# Editing a minibinder against a recombinase-like domain

Our target is a recombinase-like domain-containing protein.

Here is the target sequence: MTHPPTHGWPYLDVHQSRSHEPTPYEYKLAATLEEVFTHEGHELTDVVRGLNARKVHTPDGAPWTEESFRAEMNRLGA

And here is the starting design, a minibinder of 79 residues: SLREKAIKELEEETKEFERIRREEPKVYEGIPSSIANAHIALARVFLNAGDPEMALVHVRALKRILEEARREAEEALNQ

Predicted complex (target, then binder):
């Protein structure tokens, strides 16, 4: 349902399959993190536990570990 | 120190996000606020975990989100 206001420059139209919009994965992760922050806390162990308890797993479908969460947060923040 | 830098930058970008929400509604409309808030909270998580480098990654992601929303709002005005 997103409707990018991108001006119709030829280069933008041709090359742009996605804009700066967050992916559905990113929205789901952010929403789940908000629940975890509200109910579990702000410690890294709380986050990993909270995501796994809600069955919001890595992109590969595996449970989060501290290591995999750090790696993914580094990728998403880049 | 790197931790002090991360704390300062987080404070600066959080204040800018709040200012935009208050003072620039056309820019704010382009901000995915759940994503922006997630980066703020994640920066805090990693500062608490003793990882200011990771905290800065998320502060910089927040900054990018704010800059992109501003650019998008400017483009909308020029159409």
């Amino acid at each position: 349902m997103t409707h990018p206001p991108t001006h119709g420059w030829p280069y933008l139209d041709v090359h742009q399959s996605r804009s700066h919009e967050p992916t559905p994965y990113e929205y789901k992760l952010a929403a789940t993190l908000e629940e975890v922050f509200t109910h579990e806390g702000h410690e890294l162990t709380d986050v990993v536990r909270g995501l796994n308890a809600r069955k919001v797993h890595t992109p590969d479908g595996a449970p989060w570990t501290e290591e995999s969460f750090r790696a993914e947060m580094n990728r998403l923040g880049a | 120190s790197l931790r002090e830098k991360a704390i300062k930058e987080l404070e600066e970008e959080t204040k800018e996000f709040e200012r935009i929400r208050r003072e620039e509604p056309k820019v704010y409309e382009g901000i995915p606020s759940s994503i922006a808030n997630a980066h703020i909270a994640l920066a805090r998580v990693f500062l608490n975990a003793g990882d200011p480098e990771m905290a800065l990654v998320h502060v910089r992601a927040l900054k990018r989100i704010l800059e992109e929303a501003r650019r998008e709002a400017e483009e909308a005005l020029n159409q």

Every structure and binding effect that follows is computed, and none has been measured.

## A61H

We begin with the starting design as our baseline, the best design so far. Binder A61, in helix 4, rests against target G77, and this edit makes it histidine. For the A61H variant, predicted affinity falls far below the baseline. The binder can no longer be placed on the target with confidence. Glycine has no side chain, so alanine can approach its backbone closely, and a ring probably cannot fit in that gap.

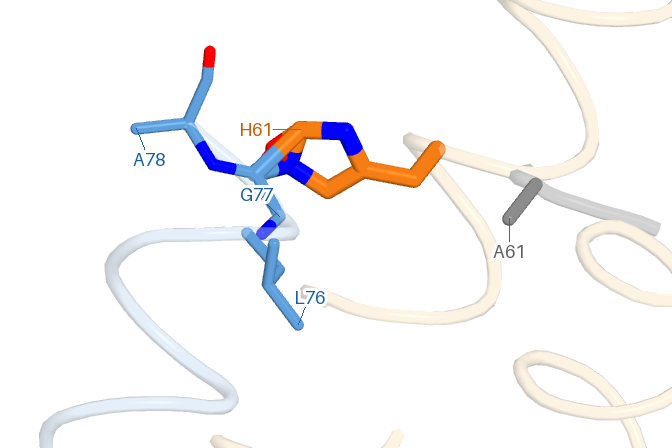
Binder edit A61H, with the old side chain in gray, the new one in orange, and target L76, G77 and A78 in blue. Dashes in these pictures mark polar contacts in a single prediction; the text counts only contacts that most of the models share.

## G30F

Next, phenylalanine replaces binder G30, in helix 2, which has no lasting contact with the target. The G30F variant is one to drop, as it is predicted to bind worse. The ring finds no steady partner either, so contacts do not explain the loss. Perhaps the binder's backbone needs glycine's flexibility here.

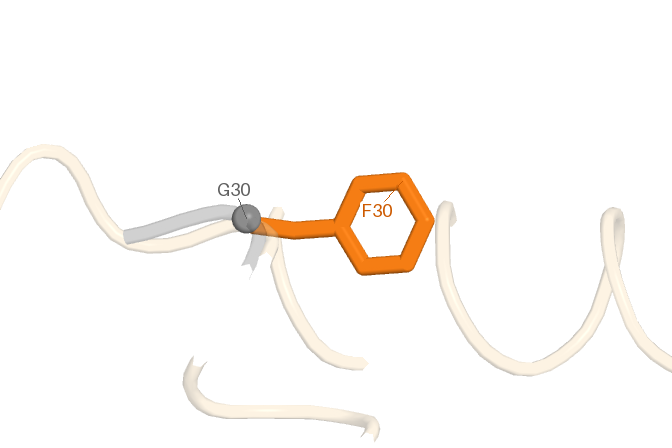
Binder edit G30F, with no target residue near enough to show.

## R44H

Binder R44, in helix 3, also lacks a steady target partner, and here it becomes histidine. With R44H, the binder is expected to grip the target far less well. Histidine makes no lasting contact either. Losing arginine's charge or its preference for helices may matter, though the contacts offer no explanation.

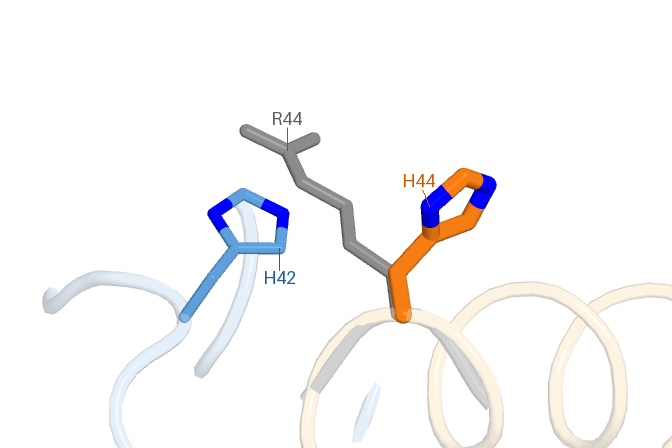
Binder edit R44H beside target H42.

## E68Y

In helix 4, binder E68 lies against target H20, a loop residue. Suppose it becomes tyrosine. The status of E68Y is diminished predicted affinity compared with the baseline. Tyrosine meets target L12 instead of H20, while binder F46 picks up target R70. Those contacts apparently do not replace what a negatively charged side chain offers near this loop.

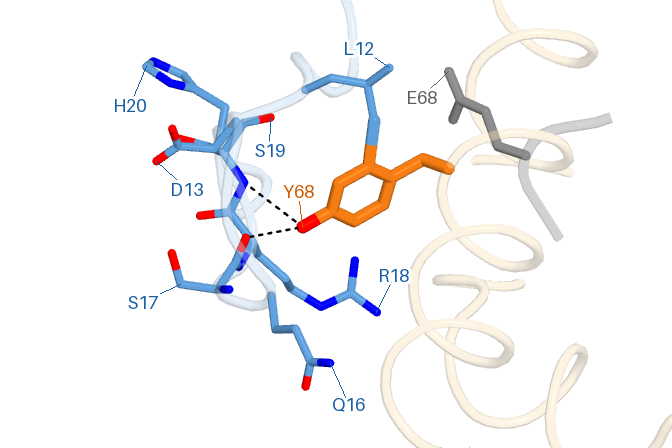
Binder edit E68Y among target residues including L12, R18 and H20.

## E68I

The same glutamate beside target H20 now becomes isoleucine. Carrying E68I, the binder is predicted to bind far worse than the baseline. Isoleucine still touches H20, so contact alone is not enough. Both replacements remove a carboxylate, which suggests that the charge is useful here.

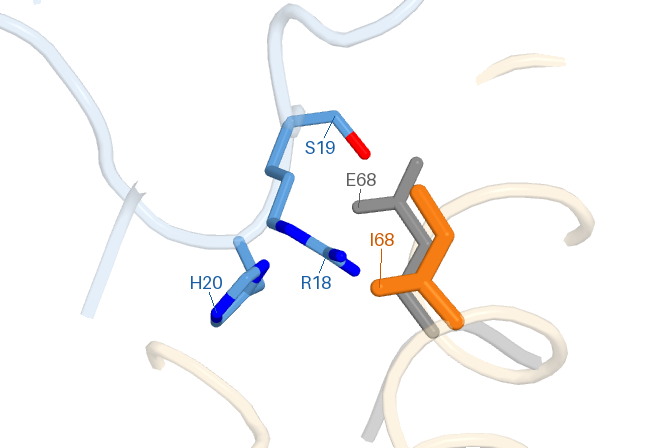
Binder edit E68I near target R18, S19 and H20.

## R44M

We return to binder R44, with no steady target contact, and try methionine, which is long but uncharged. For the R44M variant, computed affinity falls relative to the baseline. Methionine gains no regular partner. Elsewhere, binder F46 reaches target R70 and binder E68 leaves target H20. The loss is milder than with histidine, perhaps because methionine suits a helix better, although both give up arginine's charge.

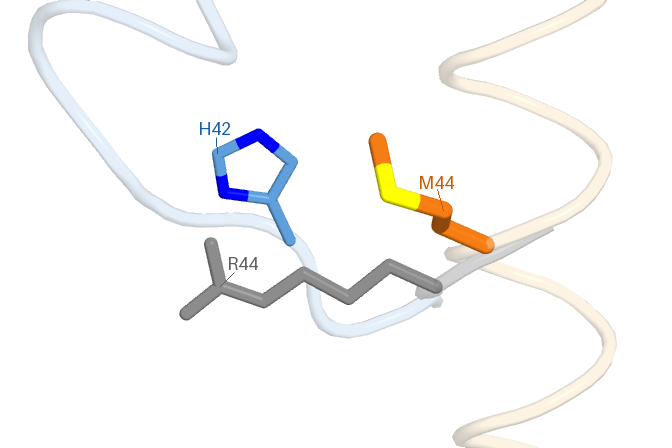
Binder edit R44M alongside target H42.

## L42S

Binder L42, in helix 3, nestles among target L33, F69 and M73. This edit puts a small, polar serine there. We drop the L42S variant, whose predicted binding is much weaker. Serine only grazes target L33, F37 and M73. Binder N37 gains a hydrogen bond to target E34 and binder F46 meets target R70, while binder E68 loses target H20. The likely cost is a hydrophobic hollow left unfilled.

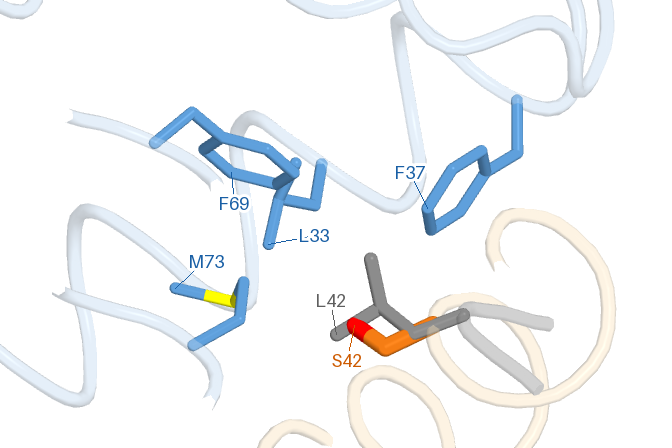
Binder edit L42S facing target L33, F37, F69 and M73.

## A61I

Back at binder A61, against target G77, the replacement is isoleucine. With A61I, the modelled grip on the target is far weaker. No reliable bound arrangement emerges. A hydrophobic branch fares as poorly as the polar ring did, which points to size as the difficulty.

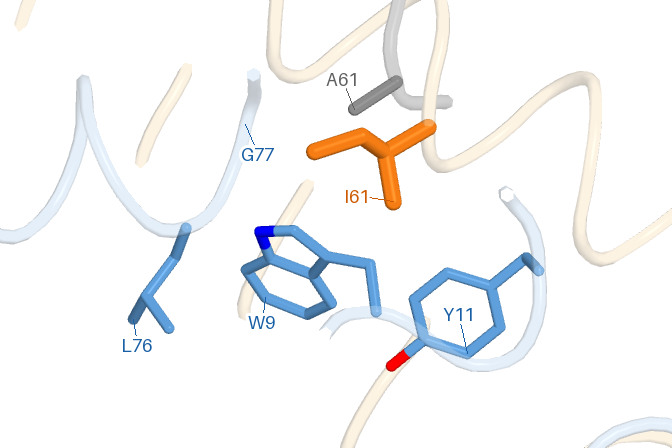
Binder edit A61I with target W9, Y11, L76 and G77.

## L42M

Now methionine takes the place of binder L42 among target L33, F69 and M73. Where does L42M stand? Its predicted affinity is greatly diminished. Methionine reaches the same partners, but binder F46 loses target F69, and binder E68 loses target H20. Being hydrophobic seems insufficient here, and leucine's branched shape may help to seat its neighbours.

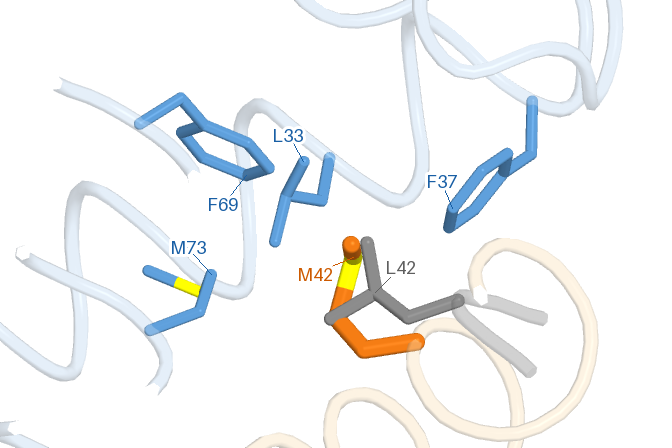
Binder edit L42M amid target L33, F37, F69 and M73.

## H58Y

Binder H58, in helix 4, leans on target M73 and hydrogen-bonds to its backbone. Here it becomes tyrosine. Carrying H58Y, the binder is expected to bind worse than the baseline.

Tyrosine keeps the backbone bond and both touches and hydrogen-bonds to target W9, but the whole binder shifts. Binder P32 trades target P22 for Y11, binder I35 trades target E26 for W9, and binder N37 bonds to target E34. Binder V45 also loses target F37. The longer side chain seems to win its new contacts at the expense of the overall fit.

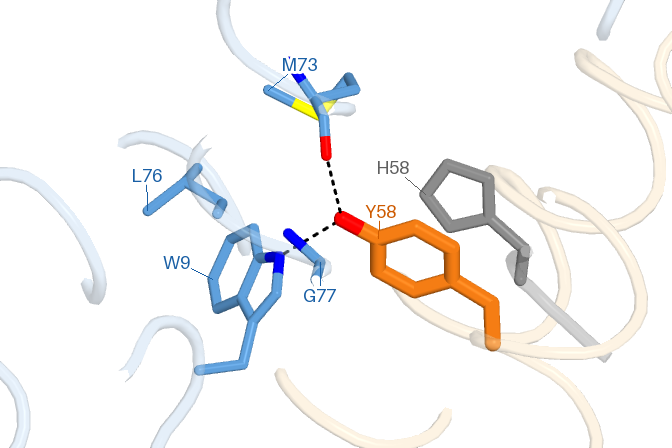
Binder edit H58Y near target W9, M73, L76 and G77.

## V45S

In helix 3, binder V45 sits against target F37, H42 and L44. This edit makes it serine. For the V45S variant, predicted affinity drops steeply. The binder's position becomes uncertain. A small hydroxyl group is probably a poor substitute for valine's methyl groups against this largely nonpolar surface.

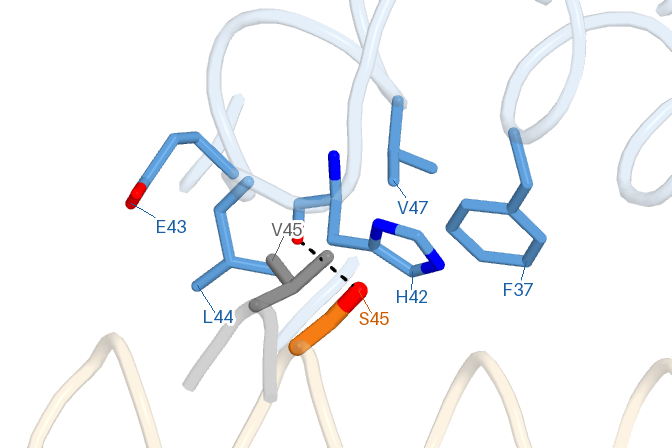
Binder edit V45S with target F37, H42, E43, L44 and V47.

## S34F

Binder S34, early in helix 3, just brushes target Y27 and A30. Now it becomes phenylalanine. The S34F variant is set aside, with far worse predicted binding. There is no dependable complex to inspect. Light contact need not mean spare room, and the ring may collide with the target helix.

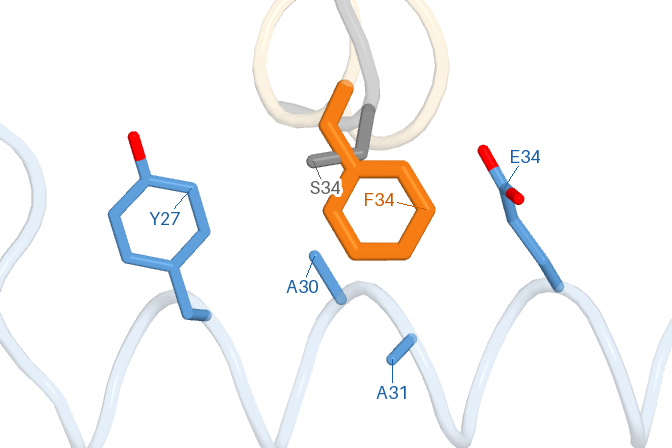
Binder edit S34F opposite target Y27, A30, A31 and E34.

## L42F

Phenylalanine next replaces binder L42, the leucine touching target L33, F69 and M73. With L42F, the binder is predicted to hold the target much more weakly. It finds no convincing placement, plausibly because the ring overfills the space. Smaller, more flexible and larger side chains all fall short here, which suggests a close match to leucine's shape.

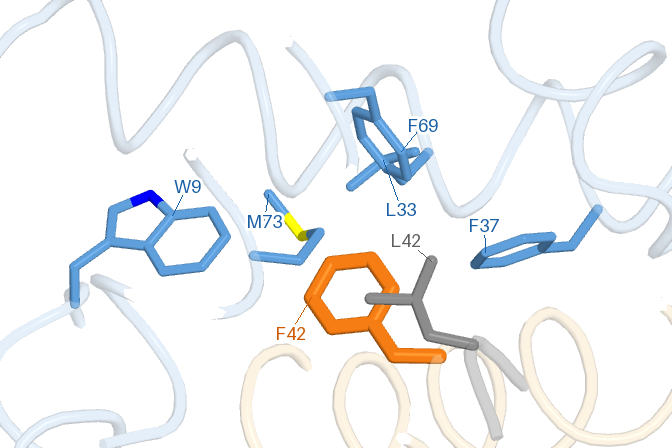
Binder edit L42F with target W9, L33, F37, F69 and M73.

## I35L

Binder I35, in helix 3, fits against target P22, E26 and Y27. The edit swaps it for its isomer, leucine. The verdict on I35L is sharply reduced computed affinity. How the binder would sit is no longer clear. Since the atoms are the same, the position of the branch probably matters to the fit.

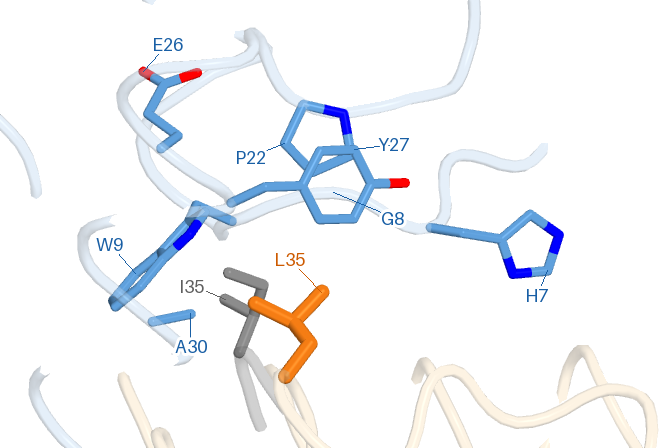
Binder edit I35L among target residues including P22, E26, Y27 and A30.

## P32I

In the loop just before that helix, binder P32 touches target P22 and Y27. It becomes isoleucine. Carrying P32I, the binder falls far short of the baseline in predicted binding. No trustworthy bound structure results. Proline restrains the backbone and sits well on aromatic rings, and isoleucine may sacrifice both advantages.

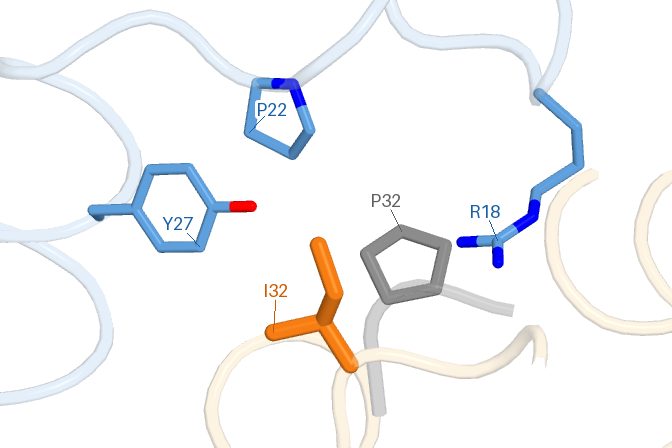
Binder edit P32I near target R18, P22 and Y27.

## L10K

Over in helix 1, binder L10 has no regular contact with the target. This edit makes it a positively charged lysine. For the L10K variant, predicted affinity rises far above the baseline, and we carry the edit forward as our new baseline.

Lysine has no steady target partner either, and the gains appear along helix 3. Binder V45 reaches target V47, binder A49 meets target L44, and binder N48 hydrogen-bonds to the backbone of target H42. The effect looks indirect. Perhaps the binder's helices settle differently and present helix 3 better, although the contacts do not reveal how.

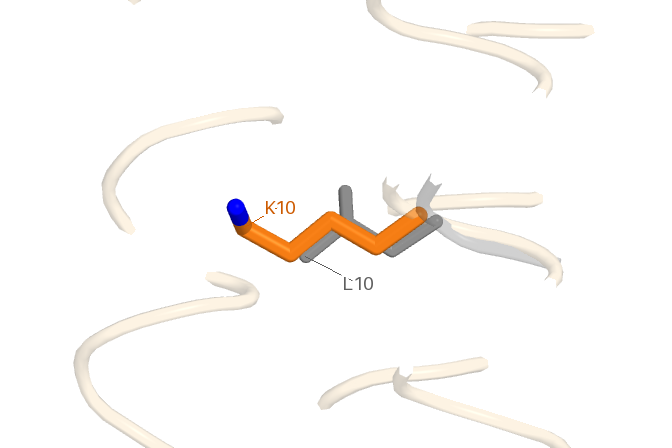
Binder edit L10K, with no target residue close enough to appear.

## R44Q

In this baseline, binder R44 does rest against target H42. Now it becomes glutamine, which is polar but neutral. The R44Q variant is dropped, since it is expected to bind worse. Glutamine keeps the contact with target H42, but neighbouring binder V45 loses target V47. As with histidine and methionine, the missing charge or reach of arginine may be responsible.

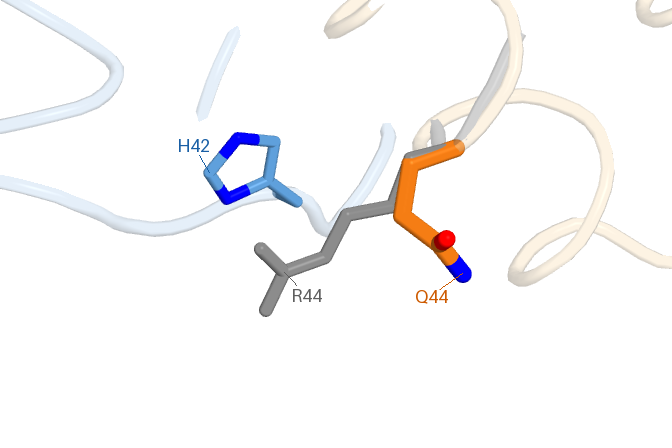
Binder edit R44Q next to target H42.

## A61Y

With L10K in place, tyrosine replaces binder A61, which still lies against target G77. With A61Y, the predicted grip is far weaker than the baseline's. Tyrosine hydrogen-bonds to the backbone of target L76, but binder L42, A49 and M54 lose target M73, L44 and R70, respectively. Bulk here probably levers the surfaces apart, in keeping with the histidine and isoleucine variants.

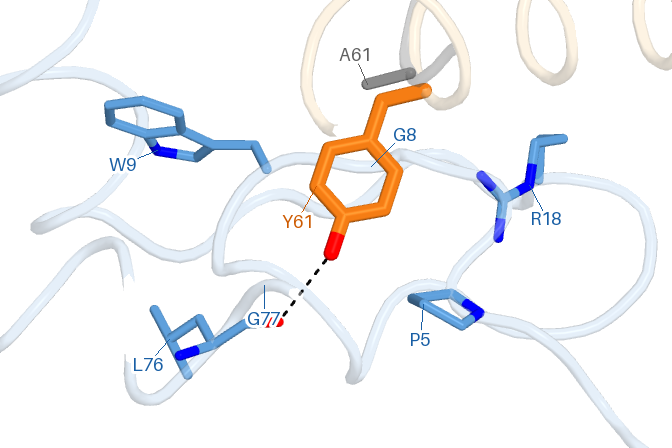
Binder edit A61Y among target residues including W9, L76 and G77.

## A41N

Binder A41, in helix 3, touches target F37, and this edit makes it asparagine. The status of A41N is improved predicted affinity over the baseline, so we keep it. Asparagine stays against target F37 and also reaches target H42, touching it and forming a hydrogen bond. A short amide seems to suit this rim, where a hydrophobic patch meets a polar side chain.

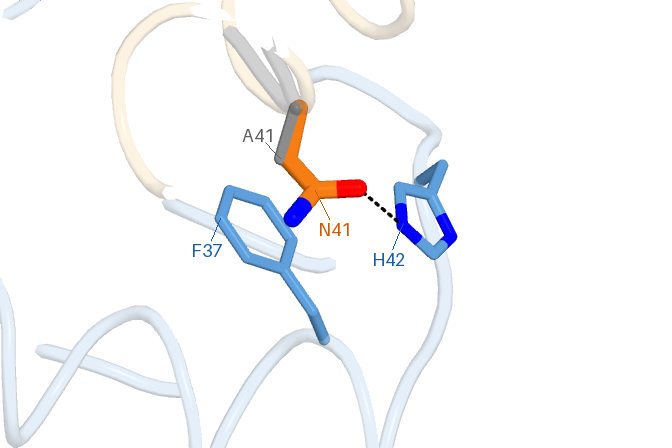
Binder edit A41N beside target F37 and H42.

## L10K+A41N and what this target wants

The best design overall is L10K+A41N. It is predicted to bind far better than the starting design, and its interface is modelled with confidence.

Here is its sequence: SLREKAIKEKEEETKEFERIRREEPKVYEGIPSSIANAHINLARVFLNAGDPEMALVHVRALKRILEEARREAEEALNQ

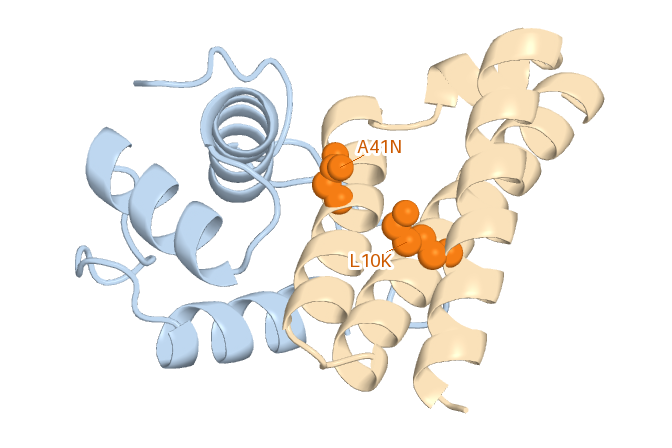
The whole final complex, with the target in pale blue, the binder in pale orange, and the side chains from L10K+A41N as orange spheres.

So what do the predictions favor? At the centre, they favor closely fitted hydrophobic side chains on binder helix 3. Binder L42 lies among target L33, F37, F69 and M73, and binder V45 covers target F37, H42, L44 and V47. Binder A38, F46 and A49 extend that surface, though no edit tests them. At one end, the preference is for proline at binder position 32 and isoleucine at 35, against target P22 and Y27.

Around that centre, the predictions favor polar partners. Binder N41, R44 and N48 gather around target H42, and binder H58 bonds to the backbone of target M73. Binder D51 forms a salt bridge with target R70, and binder R64 bonds to the backbone of target G77 and A78, both untested by edits. Binder position 61 does best as a small alanine against target G77. Binder K10, G30 and E68 are also preferred, despite having no steady target contact in the final complex.

The predictions argue against bulk at binder positions 34 and 61, tyrosine at 58, serine at 42 or 45, and removing the charge at 44 or 68. Even conservative swaps such as I35L and L42M are costly in the models. On this target, a new hydrogen bond appears to help only when the existing hydrophobic fit survives.